Researcher: The target is the toxin RelG: MTWKVEYLASAAKSFKKIDPQHRRRIRAYLEERVVSLDHPRQLGKPLRGELTEFWRYRVGDYRIICQIQDDRLVVLVVRAAHRKDVYEG

The starting antibody Fv, numbered sequentially along each chain, is: VH: QVQLQQSGSEMARPGASVKLPCKASGDSFDKAIYHWVKQRHGHGPEWIGNIVLEIDFTNYAEKFKNKVTLTVDRSSRTVYMHLSRLTSEDSAVYYCTRPSKGSRLAYWGQGTSLTVSS VL: DILMTQTPLSLPVSLGDQASISCRSSQNLLNSYGDYNLEWYLQRPGQSPKLLIYKASNRASGVPDRFSGSGSGTDFTLKISRVEAEDLGIYYCFQSKHLTKTFGGGTKLEIK

Here is the predicted structure of the unmutated complex.
């Protein structure tokens, strides 16, 4: 069984605000680097405080917020935004 | 000290919509998560959904996805729950709550009693 | 959504008795931090729920040591070693592992 990337509607909405070239780069990074047979958390970091159920990845100036679902082997993308649009933690 | 202030009671007619406020005091408003909970008289609580302010994310239990919308007014530090197409089954107490850490729901508003009747 | 099943629905006791309340989840609640996303709340009449136990076994601040939580995987238990009048009310378990959170149906602790 292998890890997959899934996108919530909120993530798809946030991707519409990102220019297509950066969108492709983000998707490739998630689908080709993050979701390996090893550990998708390896390339990311958890958010802090009340938000530790969420993980983030960095691709250029963009922050990708995910929930990692071990029982389904899914990296669920919740939101993608320019780093200025997300609180630093 | 975190405090969550809700209206005491609200009345509405079937078919209408209502907007329930939850005004938060204390620090870190923009880094907080606010949950909403429905409790009908004589029943247990039901988790409705939450709004995660730091990442502008909302999530809802399946039962409430077509009934509820959560919004925020950051300038007034108020989270709102919008309920649409009201029926008598929407008559309940609605709580807003904020975790102290993770999902430990330590801070609760006093609840808003909504009555939907003709 | 994760289903949470509590037993019993009603638990009549005498003051000073030991009480035991069960909660079963439809999925394992162990998170990637090695903690269980399982909490217990007490709701007294006319009040909002109050947190008693988090991470399945940790007492929240100000909760007496007569309350203890245990369990793993999908099966969890709340015990009260010596029931006092202030302990009466309805107890709810709560899972926070999934994006959508779920309360159990409740167990009413009441005097015989």
């Amino acid at each position: 069984m292998t890890w997959k990337v899934e996108y919530l509607a909120s993530a798809a909405k946030s991707f519409k605000k990102i220019d297509p070239q950066h969108r492709r780069r983000i998707r490739a990074y998630l689908e080709e680097r993050v979701v390996s047979l090893d550990h998708p958390r390896q390339l990311g970091k958890p958010l802090r405080g009340e938000l530790t159920e969420f993980w983030r990845y960095r691709v250029g100036d963009y922050r990708i917020i995910c929930q990692i679902q071990d029982d389904r082997l899914v990296v669920l993308v919740v939101r993608a935004a320019h780093r200025k649009d997300v609180y630093e933690g | 000290q975190v405090q969550l202030q809700q209206s005491g009671s609200e009345m509405a007619r079937p078919g209408a919509s209502v907007k329930l406020p939850c005004k938060a005091s204390g620090d870190s408003f923009d880094k907080a998560i606010y949950h909403w909970v429905k409790q009908r008289h004589g029943h247990g609580p039901e988790w409705i959904g939450n709004i995660v302010l730091e990442i502008d994310f909302t999530n809802y239990a399946e039962k409430f996805k077509n009934k509820v919308t959560l919004t925020v007014d950051r300038s007034s530090r108020t989270v709102y729950m919008h309920l649409s197409r009201l029926t008598s089954e929407d008559s309940a107490v609605y709580y807003c709550t904020r975790p102290s850490k993770g999902s430990r729901l330590a801070y609760w508003g006093q609840g808003t009693s909504l009555t939907v009747s003709s | 959504d994760i289903l949470m099943t509590q037993t019993p629905l009603s638990l009549p006791v005498s003051l000073g008795d030991q009480a035991s309340i069960s909660c079963r989840s439809s999925q394992n609640l162990l998170n990637s931090y090695g903690d269980y996303n399982l909490e217990w709340y007490l709701q007294r009449p006319g009040q909002s729920p109050k947190l008693l136990i988090y991470k399945a076994s940790n007492r929240a601040s100000g909760v007496p040591d007569r309350f203890s939580g245990s369990g793993s995987g999908t099966d969890f238990t709340l015990k009260i070693s010596r029931v006092e009048a202030e302990d009466l009310g309805i107890y709810y378990c709560f899972q926070s592992k999934h994006l959508t959170k779920t309360f159990g149906g409740g167990t009413k602790l009441e005097i015989k």

Modeller: All structures and binding effects here are computed estimates, untested by experiment.

Researcher: Take tyrosine in place of VL Ser32, which grazes RelG's Arg41 and Asp70. Where is this variant predicted to land relative to the starting design?

Modeller: Above it, so it becomes the template, the best design so far. The tyrosine packs against RelG's Arg41, probably offering a broad surface that serine lacks. It comes out ahead although VH Ile33 and Arg98 lose their polar bonds to the target's Glu50.

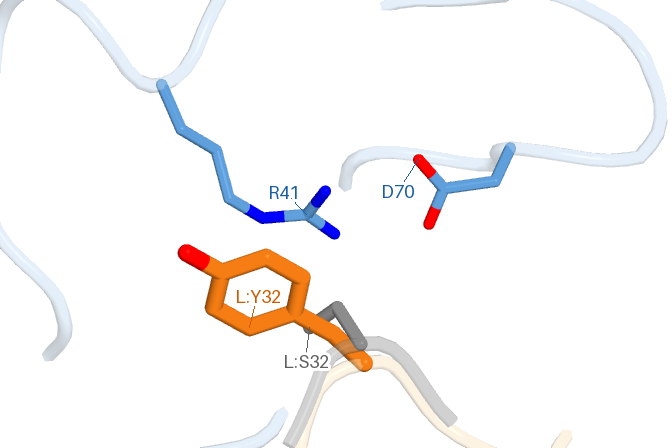
Tyrosine in place of VL Ser32 near RelG's Arg41 and Asp70, with the old side chain gray, the new orange and target residues blue. In every panel, a dashed line is a polar contact in that particular model; the text counts only contacts that most of the models share.

Researcher: Does isoleucine in place of VL Tyr32, which rests on RelG's Arg41, make the modelled binder stickier?

Modeller: No, far less sticky, so tyrosine stays. Isoleucine touches the target's Arg41 and Trp55, and the bonds to Glu50 return, so the contacts don't explain the drop. A flat ring may suit arginine's planar tip better than a branched chain does.

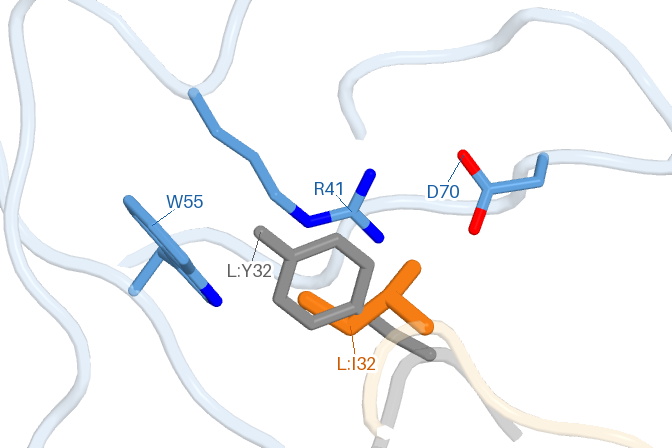
Isoleucine in place of VL Tyr32, with RelG's Arg41, Trp55 and Asp70.

Researcher: In VH, take tyrosine in place of Asp30, phenylalanine in place of Ser100 and proline in place of Gly102. Asp30 hydrogen-bonds and packs with RelG's Tyr87, Ser100 brushes its Glu50, and Gly102 has no lasting contact. True or false: predicted binding falls below the template's.

Modeller: False; it is about equal, and the template stands. Proline packs on the target's Gly49 and Glu50, and the bonds to Glu50 reappear, but tyrosine only skims Tyr87 and phenylalanine finds no partner. Gains and losses may cancel.

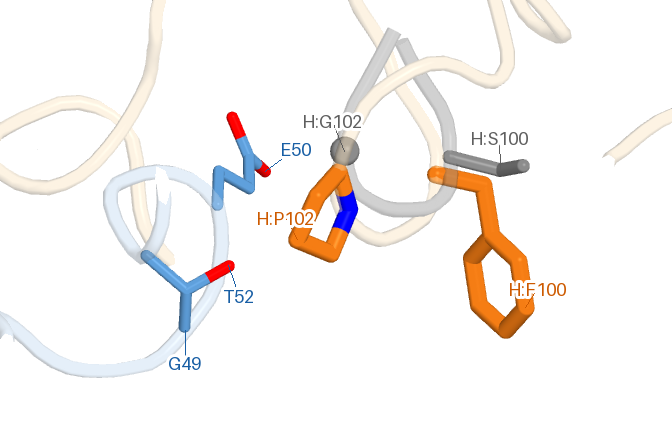
Proline in place of VH Gly102 and phenylalanine in place of VH Ser100, with RelG's Gly49, Glu50 and Thr52.

Researcher: Next come glutamate in place of VH Asp56, arginine in place of VH Gly102 and threonine in place of VL Lys97. Asp56 and Lys97 form salt bridges with RelG's Arg79 and Asp71 respectively, while Gly102 is free. Where does the prediction land?

Modeller: Far below the template. Both bridges vanish, arginine merely grazes the target's Glu50, and the antibody shifts. The lost bridges are plausible causes; even glutamate, with aspartate's charge but a longer reach, fails to hold RelG's Arg79 here.

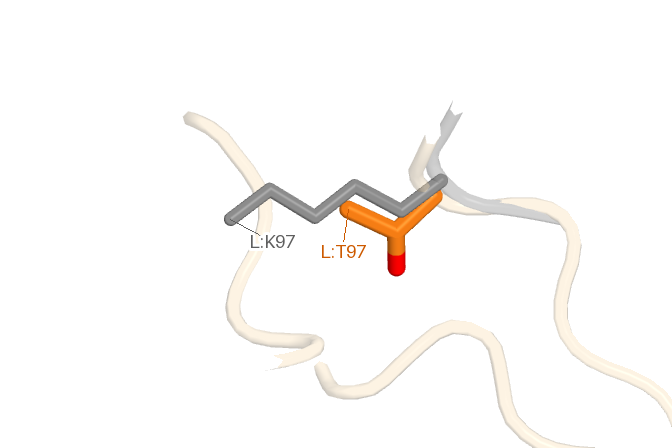
Threonine in place of VL Lys97, with the old binder laid onto the new pose and no target residue close enough to draw.

Researcher: In VH, take leucine in place of Ile33, phenylalanine in place of Tyr34 and asparagine in place of Arg104. Only Ile33 steadily touches RelG, at Glu50 and Leu51. Is the result predicted to be stickier?

Modeller: Yes, stickier, and it becomes the template. Leucine keeps only the hydrophobic contact with the target's Leu51, and the other two remain out of contact. Nothing in the contacts explains the gain, and no single substitution can be credited.

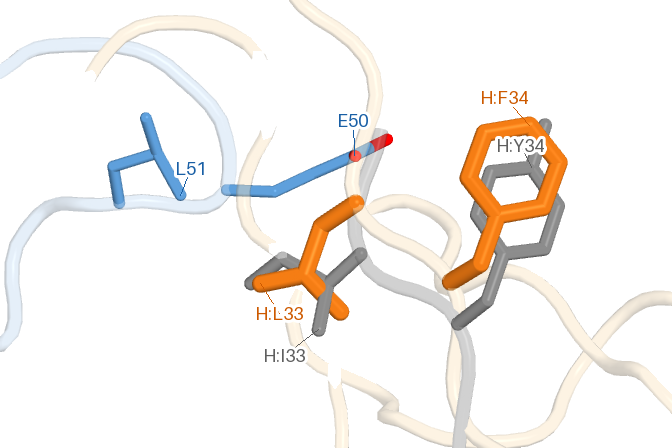
Leucine in place of VH Ile33 and phenylalanine in place of VH Tyr34, with RelG's Glu50 and Leu51.

Researcher: Now take alanine in place of VH Val52, serine in place of VH Pro99 and threonine in place of VL His98. The old residues respectively pack on RelG's Leu51, pack on its Glu50 and brush its Gln67. True or false: modelled binding weakens.

Modeller: False; it improves, and all three join the template. Alanine still reaches the target's Leu51, and threonine lightly touches Glu53 and Gln67. Serine hydrogen-bonds to Glu50, which also regains a bond to the VH Leu33 backbone and a salt bridge with VH Arg98. Better polar partnering of that carboxylate may be the reason.

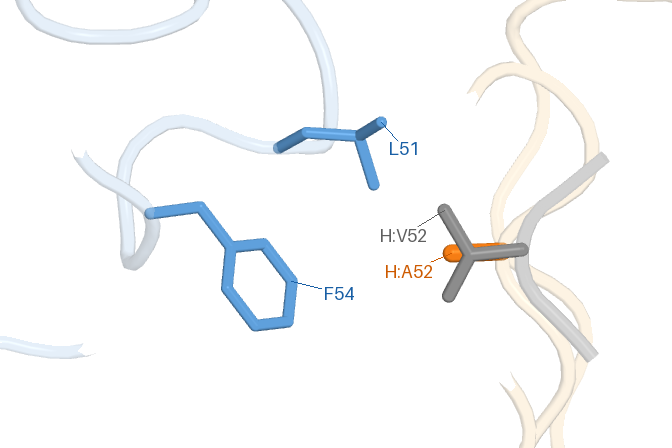
Alanine in place of VH Val52, with RelG's Leu51 and Phe54.

Researcher: In CDR-L3, VL Leu99 packs on RelG's Phe54 and Gln67. Where is tyrosine in place of Leu99 predicted to land?

Modeller: Far below the template. The ring lies against the target's Gln67 and Gln69, abandoning Phe54. The pose shifts, and VH Ser99 loses its hydrogen bond. This spot probably needs a compact hydrophobic side chain.

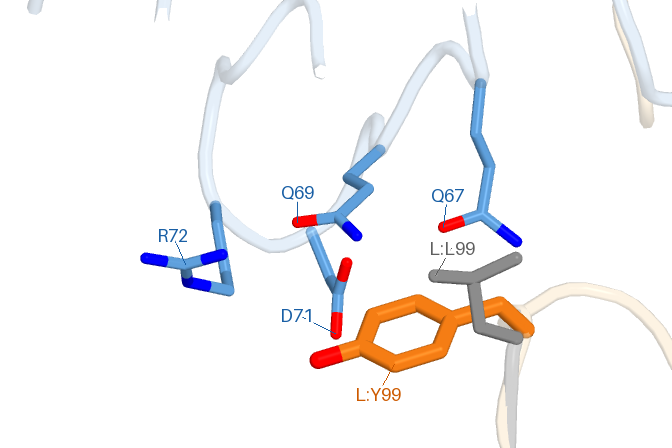
Tyrosine in place of VL Leu99, with the old binder laid onto the new pose, near RelG's Gln67, Gln69, Asp71 and Arg72.

Researcher: VH Lys101 skims RelG's Gly49 and Glu50. Does arginine in place of Lys101 make the modelled binder stickier?

Modeller: No, about equally sticky, so lysine stays. Arginine keeps the charge and the same glancing contacts, suggesting that this peripheral position hardly distinguishes them.

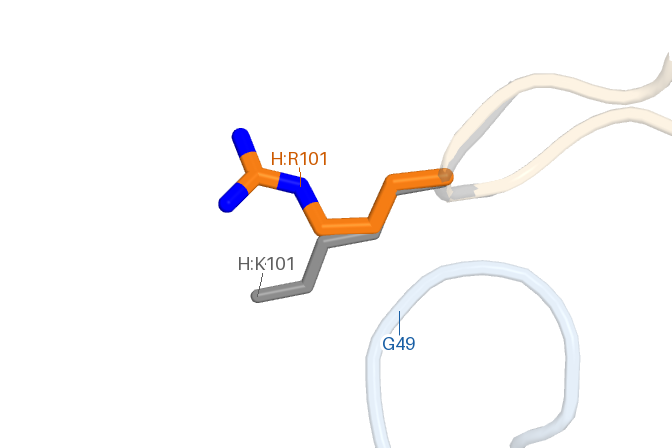
Arginine in place of VH Lys101, with RelG's Gly49.

Researcher: Consider glycine in place of VH Ala32, leucine in place of VH Glu54 and valine in place of VL Tyr32. The old residues respectively graze RelG's Glu50, pack on its Leu51 and pack on its Arg41. True or false: predicted binding falls below the template's.

Modeller: True, it binds less well. Those contacts persist, and leucine adds the target's Tyr87 and Glu88, though VH Arg74 leaves Tyr87. Losing the VL ring may matter, as it seems to with isoleucine, but this round cannot isolate that.

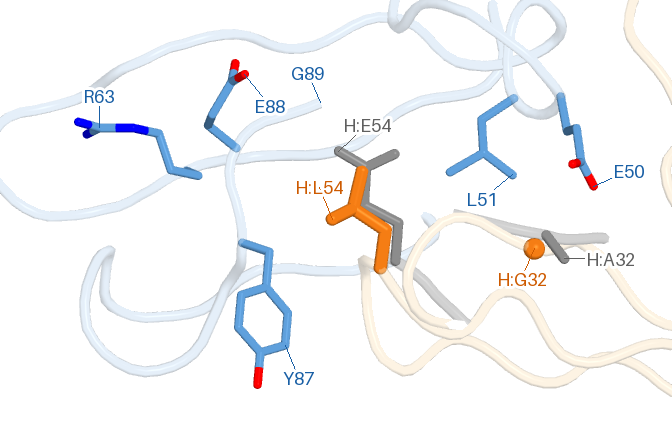
Leucine in place of VH Glu54 and glycine in place of VH Ala32, with RelG's Glu50, Leu51, Tyr87 and Glu88.

Researcher: Take valine in place of VH Ala32, isoleucine in place of VH Leu33 and phenylalanine in place of VL Tyr33. Ala32 brushes RelG's Glu50, Leu33 bonds to it and packs on Leu51, and Tyr33 packs on the target's Thr52, hydrogen-bonding to its backbone. Where does the prediction land?

Modeller: Below the template. Valine packs on the target's Glu50, but isoleucine keeps only Leu51. Phenylalanine touches Pro46 and Thr52 yet has no hydroxyl for the backbone bond. The added packing probably doesn't repay the lost hydrogen bonds.

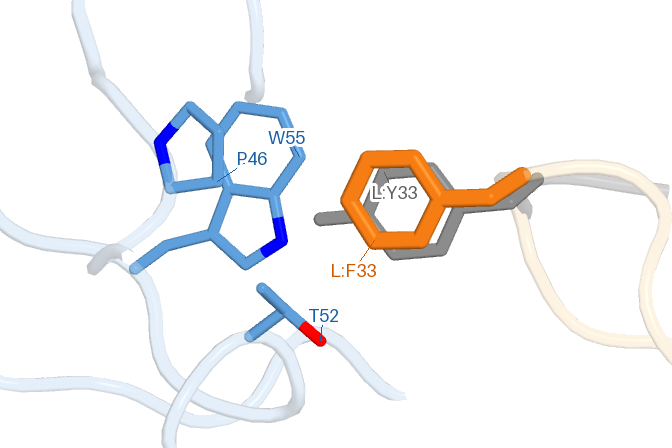
Phenylalanine in place of VL Tyr33, with RelG's Pro46, Thr52 and Trp55.

Researcher: What about aspartate in place of VH Arg98, glutamate in place of VL Tyr32 and tryptophan in place of VL Lys97? Arg98 and Lys97 pair with RelG's Glu50 and Asp71, and Tyr32 lies on its Arg41. Is the model stickier?

Modeller: No, much less sticky. Glutamate gains a salt bridge to the target's Arg41 and a hydrogen bond to Trp55, but both original bridges go, along with hydrogen bonds from VH Leu33 and Ser99. Aspartate may also repel RelG's Glu50.

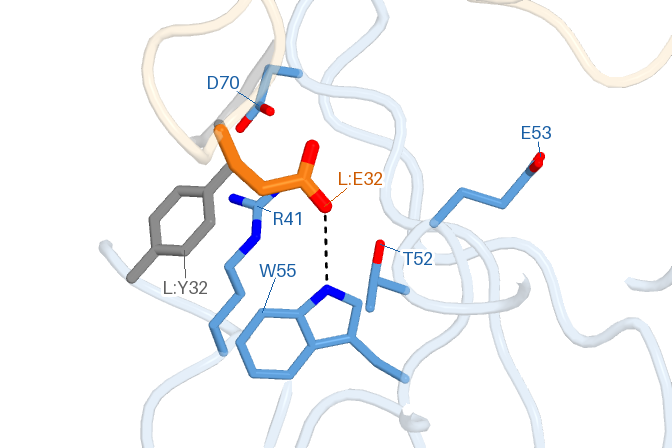
Glutamate in place of VL Tyr32, with RelG's Arg41, Glu53 and Trp55.

Researcher: On the current template, take isoleucine in place of VL Tyr32, still against RelG's Arg41. True or false: predicted binding weakens.

Modeller: True, it binds less well, so tyrosine remains. Isoleucine again touches the target's Arg41 and Trp55. A drop in both backgrounds suggests a real preference for tyrosine within these models.

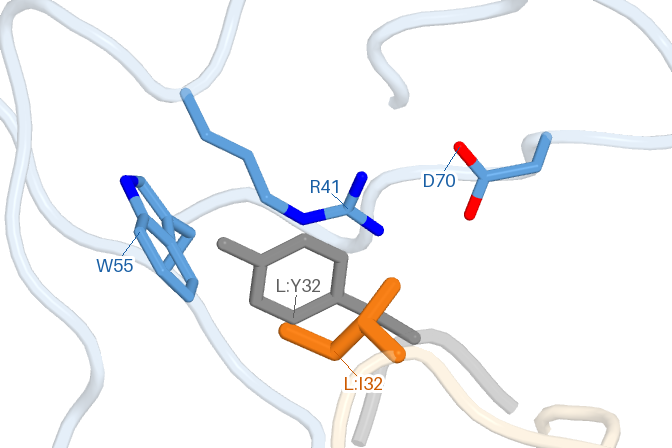
Isoleucine in place of VL Tyr32, beside RelG's Arg41, Trp55 and Asp70.

Researcher: In VH, take lysine in place of Asp56, tyrosine in place of Phe57 and asparagine in place of Ser99. Asp56 pairs with RelG's Arg79, Phe57 packs on its Leu8, Phe54 and Val78, and Ser99 bonds to its Glu50. Where does the prediction land?

Modeller: Far below the template. Asparagine keeps the hydrogen bond, but tyrosine loses the target's Leu8. Lysine still touches Arg79 and bonds to the Asp85 backbone, yet replaces a salt bridge with neighboring like charges, a likely cost.

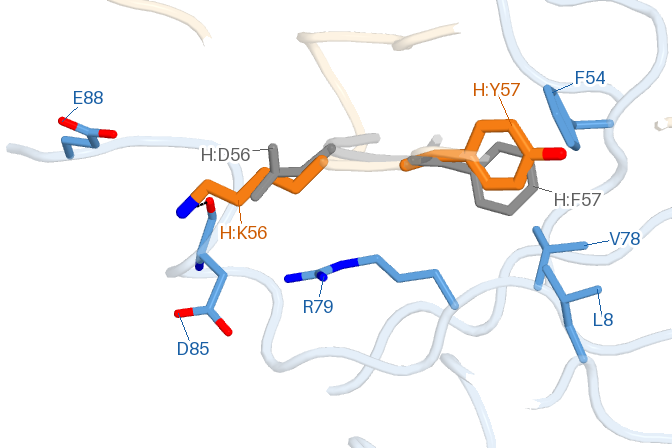
Tyrosine in place of VH Phe57 and lysine in place of VH Asp56, with RelG's Leu8, Phe54, Val78, Arg79 and Asp85.

Researcher: Take leucine in place of VH Arg98, leucine in place of VL Tyr32 and glutamine in place of VL Leu99. The old residues respectively bridge to RelG's Glu50, rest on its Arg41, and pack on its Phe54 and Gln67. Is the model stickier?

Modeller: No, far less sticky. The VH leucine loses contact, the VL leucine meets the target's Arg41 and Trp55, and glutamine trades its hydrophobic site for Glu53 as the pose shifts. Any of the three could contribute.

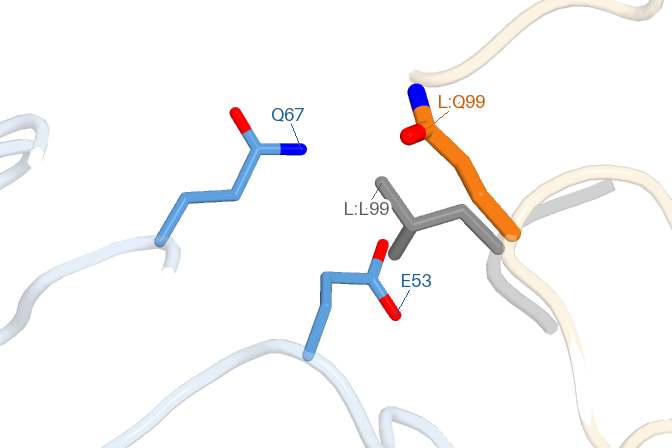
Glutamine in place of VL Leu99, with the old binder laid onto the new pose, near RelG's Glu53 and Gln67.

Researcher: In VH, take glutamine in place of Glu54, arginine in place of Ile55 and leucine in place of Ser99. Glu54 touches RelG's Leu51; Ile55 packs on its Leu51, Phe54 and Ile65, with a backbone bond to Arg79; and Ser99 bonds to its Glu50. True or false: predicted binding falls below the template's.

Modeller: True, and by a wide margin. Glutamine leaves the target's Leu51, and leucine cannot hydrogen-bond to Glu50 through its side chain. Arginine keeps the backbone bond and touches Leu47 and Leu51, but loses Phe54 and Ile65. Its charge probably suits this oily patch poorly.

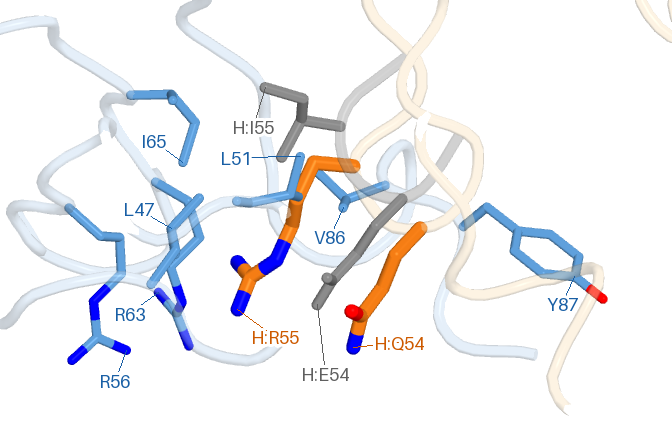
Arginine in place of VH Ile55 and glutamine in place of VH Glu54, with RelG's Leu47, Leu51, Ile65 and Tyr87.

Researcher: Which design is best overall?

Modeller: The round-six template, predicted to bind far better than the start, with a confidently modelled interface. It carries forward VH Leu33, Phe34, Ala52, Ser99 and Asn104, and VL Tyr32 and Thr98: VH: QVQLQQSGSEMARPGASVKLPCKASGDSFDKALFHWVKQRHGHGPEWIGNIALEIDFTNYAEKFKNKVTLTVDRSSRTVYMHLSRLTSEDSAVYYCTRSSKGSNLAYWGQGTSLTVSS VL: DILMTQTPLSLPVSLGDQASISCRSSQNLLNYYGDYNLEWYLQRPGQSPKLLIYKASNRASGVPDRFSGSGSGTDFTLKISRVEAEDLGIYYCFQSKTLTKTFGGGTKLEIK

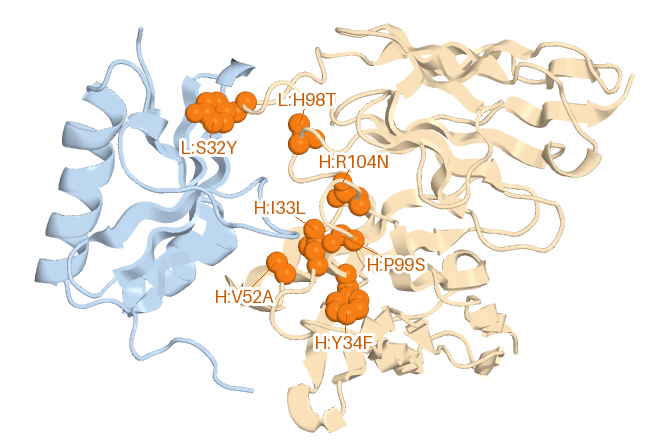
The final complex, with RelG pale blue, the binder pale orange and side chains differing from the start as orange spheres.

Researcher: What does RelG want from a binder?

Modeller: The predictions favor hydrophobic side chains, VH Leu33, Ala52, Ile55 and Phe57 and VL Leu99, over the target's Leu8, Leu51, Phe54, Ile65 and Val78. Around them they favor matched charges: VH Asp56 for RelG's Arg79, VH Arg98 for Glu50, VL Lys97 for Asp71 and VL Lys101 for Glu53. They also favor hydroxyls at VH Ser99 and VL Tyr33 for hydrogen bonds, and VL Tyr32's ring against the target's Arg41.

The clearest things to avoid, each isolated by a single substitution, are isoleucine in place of VL Tyr32 and tyrosine in place of VL Leu99. Combined substitutions also argue, less directly, against breaking the salt bridges or putting charge into the hydrophobic patch.